The starting design was an antibody Fv modelled against the bacterial pilus assembly protein HicB. All structures and binding outcomes here were computed, and none came from an assay.

Target sequence: MKPEDRYHRFVRWSDEDQCYIGYCPDLYFGGTCHGEQEEATYAELCSIVRDEIAHRLAKGEVLPKPAVRATRDLDFAAA

Starting design, numbered sequentially along each chain: VH: QVQLQQSDAELVKPGASVKISCKASGYLVEYFRMHWVKQKPEQGLEWIGYIIPKDGTTKYNEKFKGKATLTADKSSSTAYMQLNSLTSEDSAVYFCKMEGSEYWGQGTTLTVSS VL: DIVMTQSQKFMSTSLGNRVSVTCKASQNIENDLAWFQQKPGQSPKTLIYSASNRVSGVPDRFTGSGSGTDFTLTINNVQSEDLAEYFCQQTRRRPRTFGGGTKLEIK

This is the structural model for those sequences.
């Protein structure tokens, strides 16, 4: 499992900007990249996240603990 | 980790123009929206607009169209806001804020005085 | 424009208490609300985005809740460093608009 595999990433439509915005809450709060195409925006988001992690590791930084998870990763009975 | 450093306070005469800068330190910062916000004492905060440095896309609050012009130089990771035809109503602290950053810039105080 | 109302301009409390800062939107903004903290003499910083998501590094005593039009920032176990002004901002529609702010005093 690569370090970035544990960080939840998603794309969401923005009524404010009339486009898709990519999110990775453990690394960035709020939106990152944007685009008119949902799948392309997700690919760009993944590239940003991979490059960010590589950059932090090259600088010797400690990566944040993953805290944000997709709802389906939670115990559904406890919800 | 992104840090935002804004240009120094400005004292200017009415009718002049000023250009406030915001330098982002960090990696991949050109992808993120750089927002600008005005804060006047006792009047709170107003959103001016944003620029996406990577492609130059801008969006403005209609209230500030014609007053503010947002530009960016992605090679230096610096965003700019030019304010034109200054009046005393433009005296305020102006902040830059990058989308995805917990911190705003330190603020640039603009004083328009005759 | 969407009007954001923070009905209490000032609040006073004691260390260790729980306080709630409210924010009401003039129309449905779903969860597109952020909370900011501005300490005296400092620039603002983001505490919460999307109504309830804490920014990394923000203490868990800060909790955002609500959706639609009614939102609350709750501060449990208030600490002396929580002396600040708290603003909400909607991010649903341009122009992004801020609430008028709530100044928290610690006795």
């Amino acid at each position: 499992m690569k370090p970035e595999d544990r960080y939840h990433r998603f794309v969401r439509w923005s009524d404010e900007d009339q486009c898709y915005i990519g999110y990775c809450p453990d690394l960035y709060f709020g939106g990152t990249c944007h685009g008119e195409q949902e799948e392309a925006t997700y690919a760009e988001l993944c590239s940003i996240v991979r490059d960010e992690i590589a950059h932090r590791l090259a600088k010797g930084e400690v990566l944040p603990k993953p805290a944000v998870r997709a709802t389906r990763d939670l115990d559904f009975a406890a919800a | 980790q992104v840090q935002l450093q804004q240009s120094d306070a400005e004292l200017v005469k009415p009718g002049a123009s000023v250009k406030i800068s915001c330098k982002a330190s960090g990696y991949l910062v050109e992808y993120f929206r750089m927002h600008w916000v005005k804060q006047k004492p006792e009047q709170g905060l107003e959103w001016i607009g944003y620029i996406i440095p990577k492609d130059g896309t801008t969006k403005y609050n209609e209230k500030f169209k014609g007053k503010a012009t947002l530009t960016a130089d992605k090679s230096s990771s610096t965003a700019y806001m030019q304010l034109n035809s200054l009046t005393s109503e433009d005296s305020a602290v102006y902040f830059c804020k990058m989308e995805g950053s917990e911190y705003w810039g330190q603020g640039t105080t603009l004083t328009v005085s005759s | 424009d969407i009007v954001m109302t923070q009905s209490q301009k000032f609040m006073s409390t004691s260390l260790g208490n729980r306080v709630s800062v409210t924010c009401k939107a003039s129309q449905n903004i779903e969860n597109d609300l952020a909370w900011f903290q501005q300490k005296p003499g400092q620039s603002p910083k983001t505490l919460i985005y999307s109504a309830s998501n804490r920014v990394s590094g923000v203490p868990d005593r800060f909790t955002g809740s609500g959706s639609g039009t009614d939102f609350t920032l709750t501060i449990n176990n208030v600490q002396s460093e929580d002396l600040a002004e708290y603003f909400c901002q909607q991010t649903r529609r341009r122009p992004r608009t801020f609430g008028g702010g709530t100044k928290l005093e610690i006795k």

The heavy-chain CDR-H1 lay along a target helix spanning Glu44 to His55. Heavy-chain Arg33 and the arginines of light-chain CDR-L3 met the target's acidic Asp15, Glu16 and Asp17. Target Phe29 sat between the two chains, against heavy-chain Gly100 and Glu102 and light-chain Thr46, Tyr49 and Val55. Each design was made from, and compared with, the best one so far, called the incumbent.

The first design combined heavy-chain p.Leu28Asn and p.Arg33Glu with light-chain p.Arg94Ser. The leucine had rested on target Ile48 and Asp51, and both arginines had formed salt bridges with target Asp17. The swaps left the predicted hold on the target far looser than the incumbent's. No reliable pose emerged. Lost charge pairing was a plausible cause, though no single swap could be blamed.

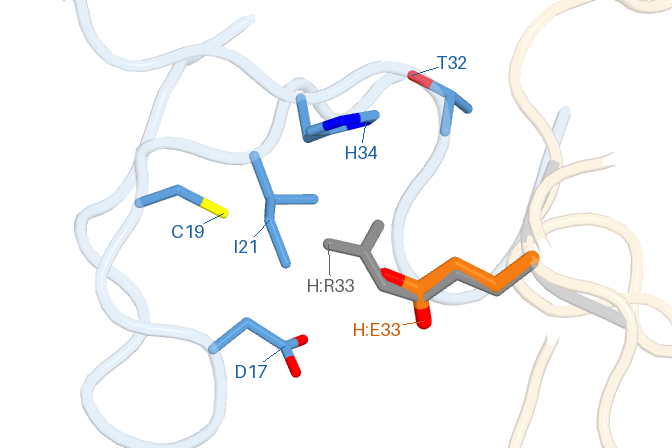
Heavy-chain p.Arg33Glu laid onto the earlier pose, with the old side chain gray, the new one orange, and target Asp17, Ile21 and their neighbours blue. The close-ups each come from a single predicted structure, whose polar contacts are dashed; the text goes by what most predictions agree on, which may be fewer bonds.

Heavy-chain p.Arg33Glu was then tried alone, replacing the arginine that paired with target Asp17 and leaned on Ile21. Predicted affinity decreased relative to the incumbent. The Fv could not be placed with confidence, probably because a carboxylate facing target Asp17 turned attraction into repulsion.

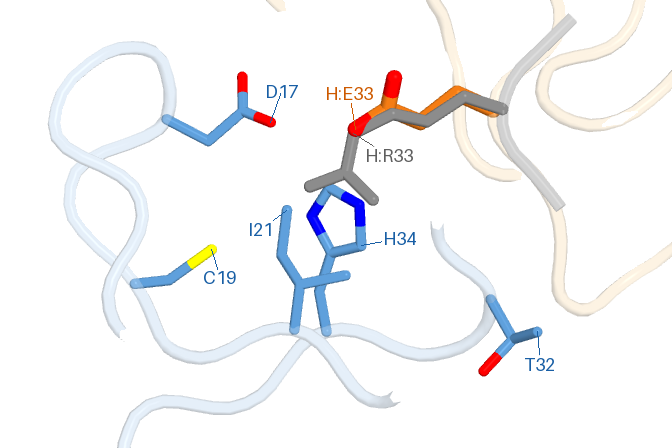
Heavy-chain p.Arg33Glu beside target Asp17, Cys19, Ile21, Thr32 and His34.

Light-chain p.Ile29Val shortened a CDR-L1 residue that had no lasting contact with the target. Scoring suggested unchanged binding, and the incumbent stayed. Valine made no steady contact either, so the missing carbon presumably mattered little.

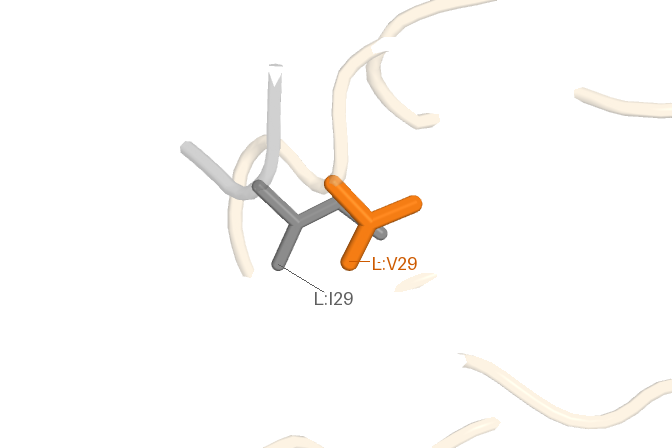
Light-chain p.Ile29Val, with no target residue near enough to draw.

Heavy-chain p.Tyr31Met, p.Arg33Trp and p.Tyr50Ile came together. Tyr31 had lain against target Glu44 and Ile48, while Arg33 and Tyr50 had held target Asp17 by a salt bridge and a hydrogen bond, respectively. Next to the incumbent, this design was predicted to bind worse. Its placement was uncertain. Surrounding an aspartate with largely nonpolar side chains may have hurt, but the swaps were not separated.

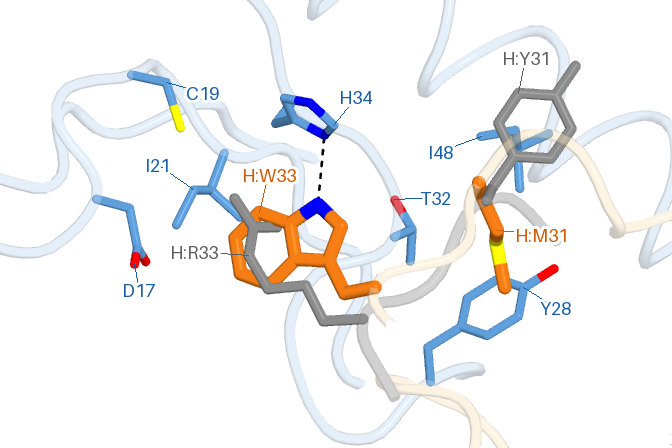
Heavy-chain p.Arg33Trp and p.Tyr31Met near target Asp17, Ile21, Tyr28 and Ile48.

Heavy-chain p.Tyr31Ile removed the ring that rested on target Glu44 and Ile48. The modelled hold was left about as it was, and the swap was not kept. Isoleucine touched only target Ile48, which heavy-chain Leu28 no longer reached. A smaller hydrophobic side chain apparently sufficed on this part of the helix.

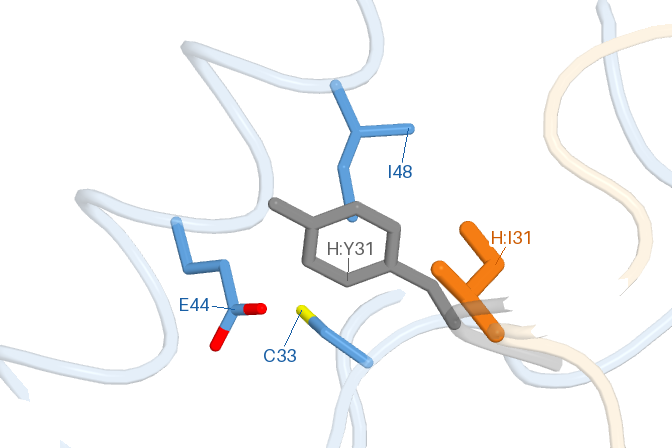
Heavy-chain p.Tyr31Ile beside target Cys33, Glu44 and Ile48.

Light-chain p.Tyr49Thr changed a framework residue that had pressed against target Phe29. Predicted affinity increased greatly, and this design became the incumbent. Threonine kept that contact and added a hydrogen bond to the Phe29 backbone. Light-chain Asn53 and Ser56 also closed on Phe29, and heavy-chain Glu99 reached target Gly30, although light-chain Arg92 lost its salt bridge to target Asp15. The shorter side chain likely let the target loop settle in while putting a hydroxyl within reach of its backbone.

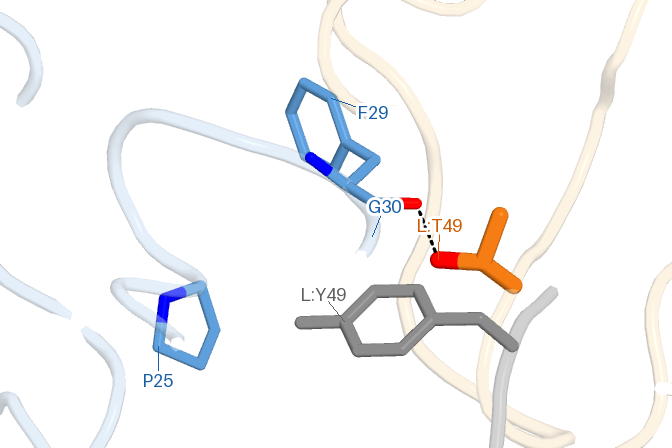
Light-chain p.Tyr49Thr beside target Pro25, Phe29 and Gly30.

On that background, heavy-chain p.Phe32Leu and p.Arg33Asn were joined by light-chain p.Arg54Phe. Phe32 had contacted target Tyr28 and Thr32, Arg33 had engaged target Asp17, Ile21 and the Thr32 backbone, and Arg54 had only grazed target Phe29. Scoring suggested far poorer binding. No dependable pose was found, and losing aromatic packing along with a salt bridge was a possible explanation.

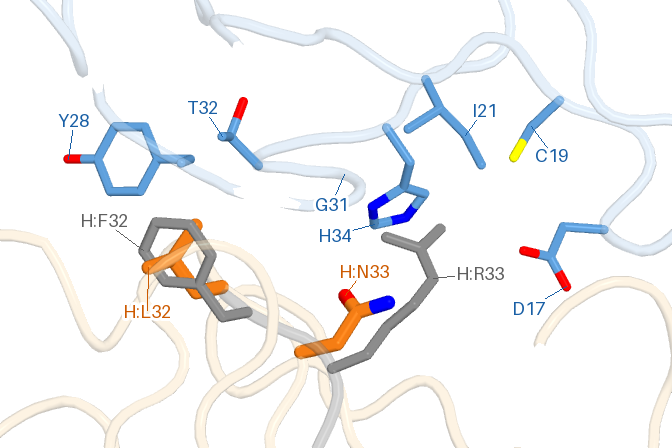
Heavy-chain p.Phe32Leu and p.Arg33Asn near target Asp17, Ile21, Tyr28 and Thr32.

Light-chain p.Arg94Ser removed a CDR-L3 arginine that hydrogen-bonded to target Glu16 and paired with Asp17. The design was predicted to bind about as well as the incumbent, which stayed. Serine still touched target Glu16 and bonded to it through its own backbone, while heavy-chain Lys59 gained a hydrogen bond to the Glu16 backbone. This salt bridge therefore seemed dispensable, or its loss was offset.

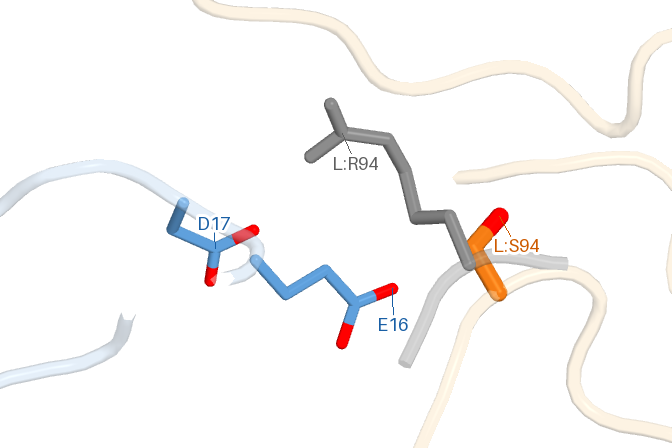
Light-chain p.Arg94Ser beside target Glu16 and Asp17.

The next design carried heavy-chain p.Leu28Asn, p.Glu99Asp and p.Gly100Asn. Leu28 had touched target Ile48 and Glu52, and in CDR-H3, Glu99 and Gly100 had hydrogen-bonded to the backbone of target Gly31 and Phe29, respectively. The swaps left the computed hold far looser, with no trustworthy pose. A shorter acid may have fallen short of its partner, or a side chain in place of glycine may have disturbed the close approach of the backbones.

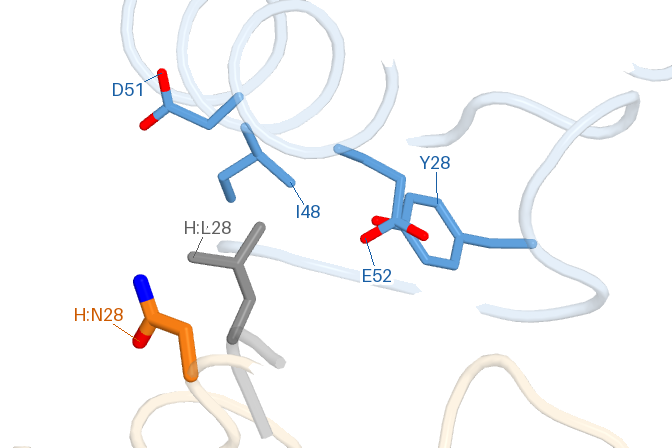
Heavy-chain p.Leu28Asn laid onto the earlier pose, near target Tyr28, Ile48, Asp51 and Glu52.

Heavy-chain p.Leu28Asn was also combined with heavy-chain p.Pro53Ile and p.Ser101Thr. Of the old residues, only the leucine had steadily touched the target, at Ile48 and Glu52. Predicted affinity increased, and all three swaps passed into the new incumbent. Asn28 lay against target Ile48 and hydrogen-bonded to its backbone, Thr101 met target Tyr28, and Ile53 made no lasting contact. Heavy-chain Tyr27 shifted from target Asp51 to hydrogen-bond with Glu52, and heavy-chain Lys54 regained a salt bridge with target Glu44. The recent contacts of heavy-chain Glu99 with target Gly30 and light-chain Asn53 with target Phe29 lapsed. Better polar pairing along the helix may have helped, but the credit belonged to the set.

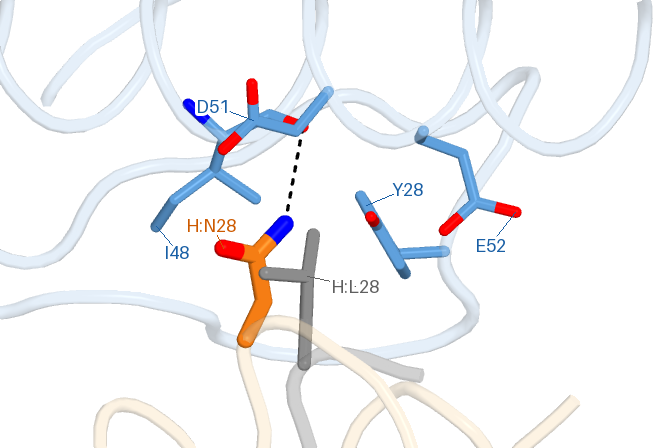
Heavy-chain p.Leu28Asn beside target Tyr28, Ile48, Asp51 and Glu52.

Heavy-chain p.Phe32Ile replaced the CDR-H1 ring seated against target Tyr28 and Thr32. Scoring suggested far poorer binding than the incumbent's. The complex had no convincing arrangement. Hydrophobicity alone seemed insufficient, perhaps because a branched side chain could not reproduce the ring's reach and flat face.

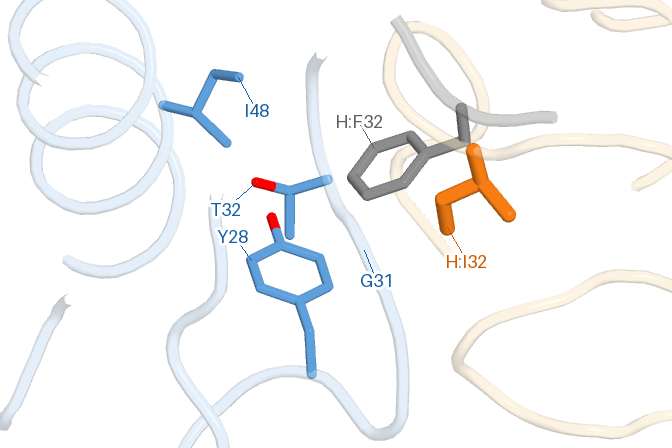
Heavy-chain p.Phe32Ile beside target Tyr28, Gly31, Thr32 and Ile48.

Heavy-chain p.Arg33Met put a neutral, flexible side chain where arginine had met target Asp17 and Ile21. Next to the incumbent, it was predicted to bind worse. Methionine touched Asp17, but the salt bridge and the Ile21 contact were gone. Together with the glutamate result, this suggested that the position needed positive charge as well as length.

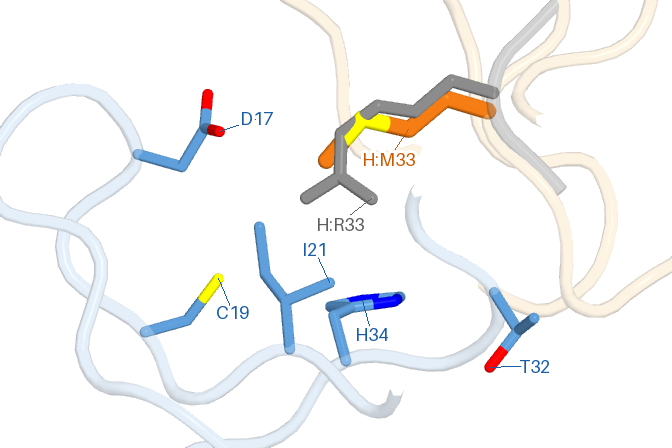
Heavy-chain p.Arg33Met near target Asp17, Cys19, Ile21, Thr32 and His34.

Heavy-chain p.Glu102Leu altered a CDR-H3 residue that by then only brushed target Phe29. It left the predicted hold far looser. Leucine did settle against Phe29, but heavy-chain Tyr27 lost target Glu52 and heavy-chain Thr101 lost target Tyr28. The local gain may have shifted the Fv at a cost elsewhere, though the contacts did not fully explain so large a drop.

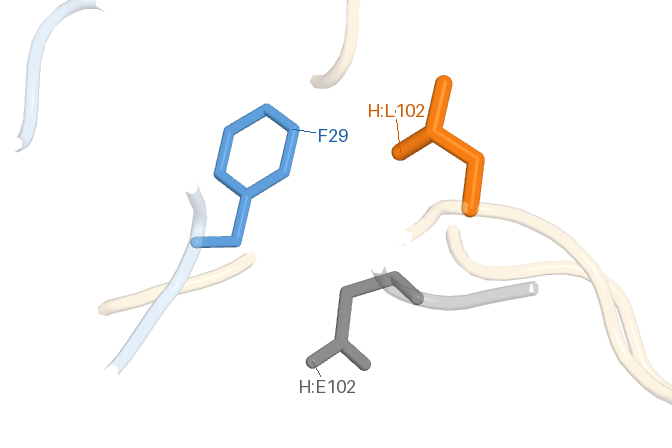
Heavy-chain p.Glu102Leu beside target Phe29.

Heavy-chain p.Tyr27Asn exchanged a tyrosine that hydrogen-bonded to target Glu52 and lay against both Glu52 and His55. Computed affinity was roughly maintained, and the incumbent stayed. Asparagine preserved the hydrogen bond and the His55 contact, suggesting that these mattered more than the ring.

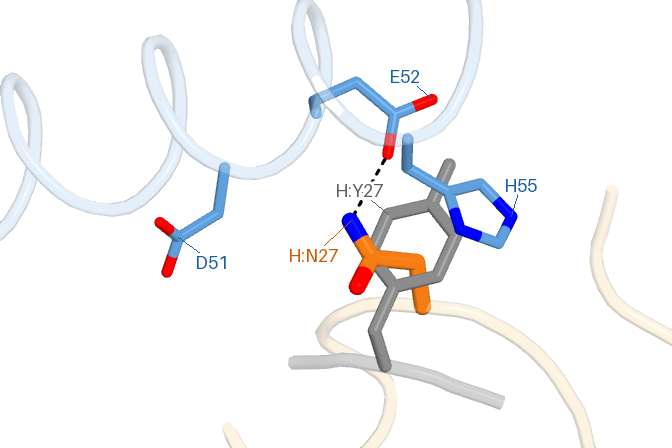
Heavy-chain p.Tyr27Asn beside target Asp51, Glu52 and His55.

Heavy-chain p.Tyr27Gln, p.Phe32Trp and p.Glu99Gly were made together. The old residues had contacted, in order, target Glu52 and His55, target Tyr28 and Thr32, and the target Gly31 backbone. Scoring suggested far poorer binding, and no clear pose resulted. Tryptophan may have been too bulky, and glycine lacked a side chain for hydrogen bonding, but neither effect was isolated.

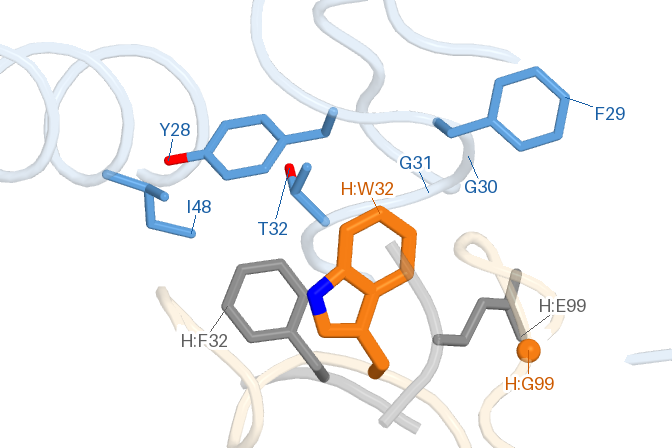
Heavy-chain p.Phe32Trp and p.Glu99Gly near target Tyr28 through Thr32 and Ile48.

Heavy-chain p.Asn28Tyr enlarged the residue that touched target Ile48 and bonded to its backbone. Next to the incumbent, this design was expected to bind worse. Tyrosine contacted target Ile48 and Asp51 and hydrogen-bonded to the latter, but the backbone bond vanished and heavy-chain Tyr27 lost target Glu52. The ring probably made its own contacts at its neighbour's expense.

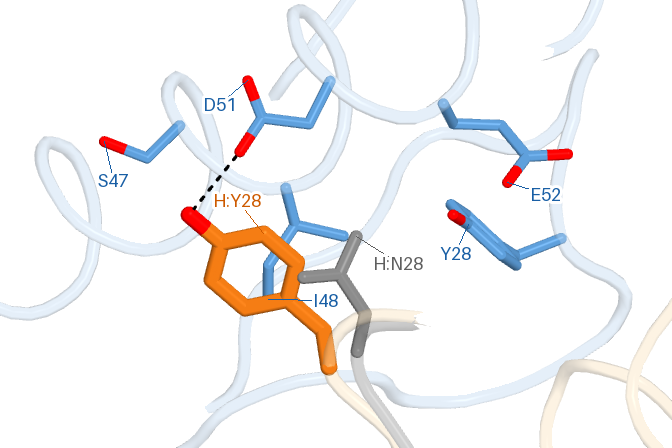
Heavy-chain p.Asn28Tyr beside target Tyr28, Ser47, Ile48, Asp51 and Glu52.

The best design overall carried light-chain p.Tyr49Thr with heavy-chain p.Leu28Asn, p.Pro53Ile and p.Ser101Thr. It was predicted to bind far better than the start, with a confidently modelled interface.

Final design: VH: QVQLQQSDAELVKPGASVKISCKASGYNVEYFRMHWVKQKPEQGLEWIGYIIIKDGTTKYNEKFKGKATLTADKSSSTAYMQLNSLTSEDSAVYFCKMEGTEYWGQGTTLTVSS VL: DIVMTQSQKFMSTSLGNRVSVTCKASQNIENDLAWFQQKPGQSPKTLITSASNRVSGVPDRFTGSGSGTDFTLTINNVQSEDLAEYFCQQTRRRPRTFGGGTKLEIK

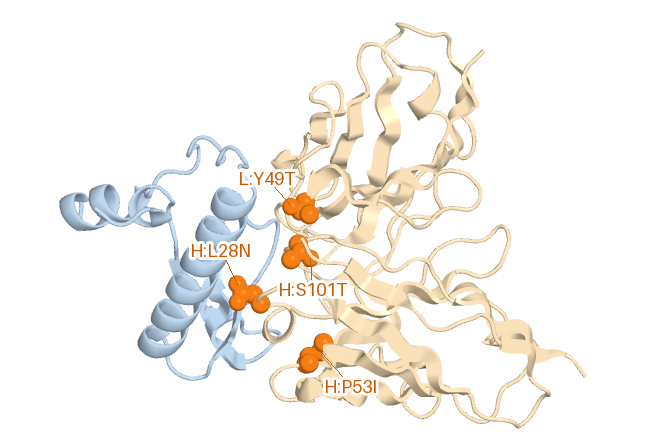
The whole final complex, with the target pale blue, the binder pale orange and side chains differing from the start as orange spheres.

Around target Phe29, the predictions favored a small hydrogen-bonding side chain, threonine, at light-chain position 49. They also favored the flat ring of heavy-chain Phe32 against target Tyr28 and Thr32, and the long, positive heavy-chain Arg33 opposite target Asp17. Heavy-chain Asn28, Ile53 and Thr101 were favored as a group. Heavy-chain Glu99 and Gly100 appeared worth keeping for their bonds to the target backbone, although they were changed only in combinations. There was latitude for asparagine at heavy-chain 27, isoleucine at heavy-chain 31 and serine at light-chain 94, each of which kept part of the original contact.

On the heavy chain, the predictions disfavored losing the positive charge at 33, trading the ring at 32 for a branched side chain, and placing leucine at 102 or tyrosine at 28, where new local contacts came with losses elsewhere in the interface.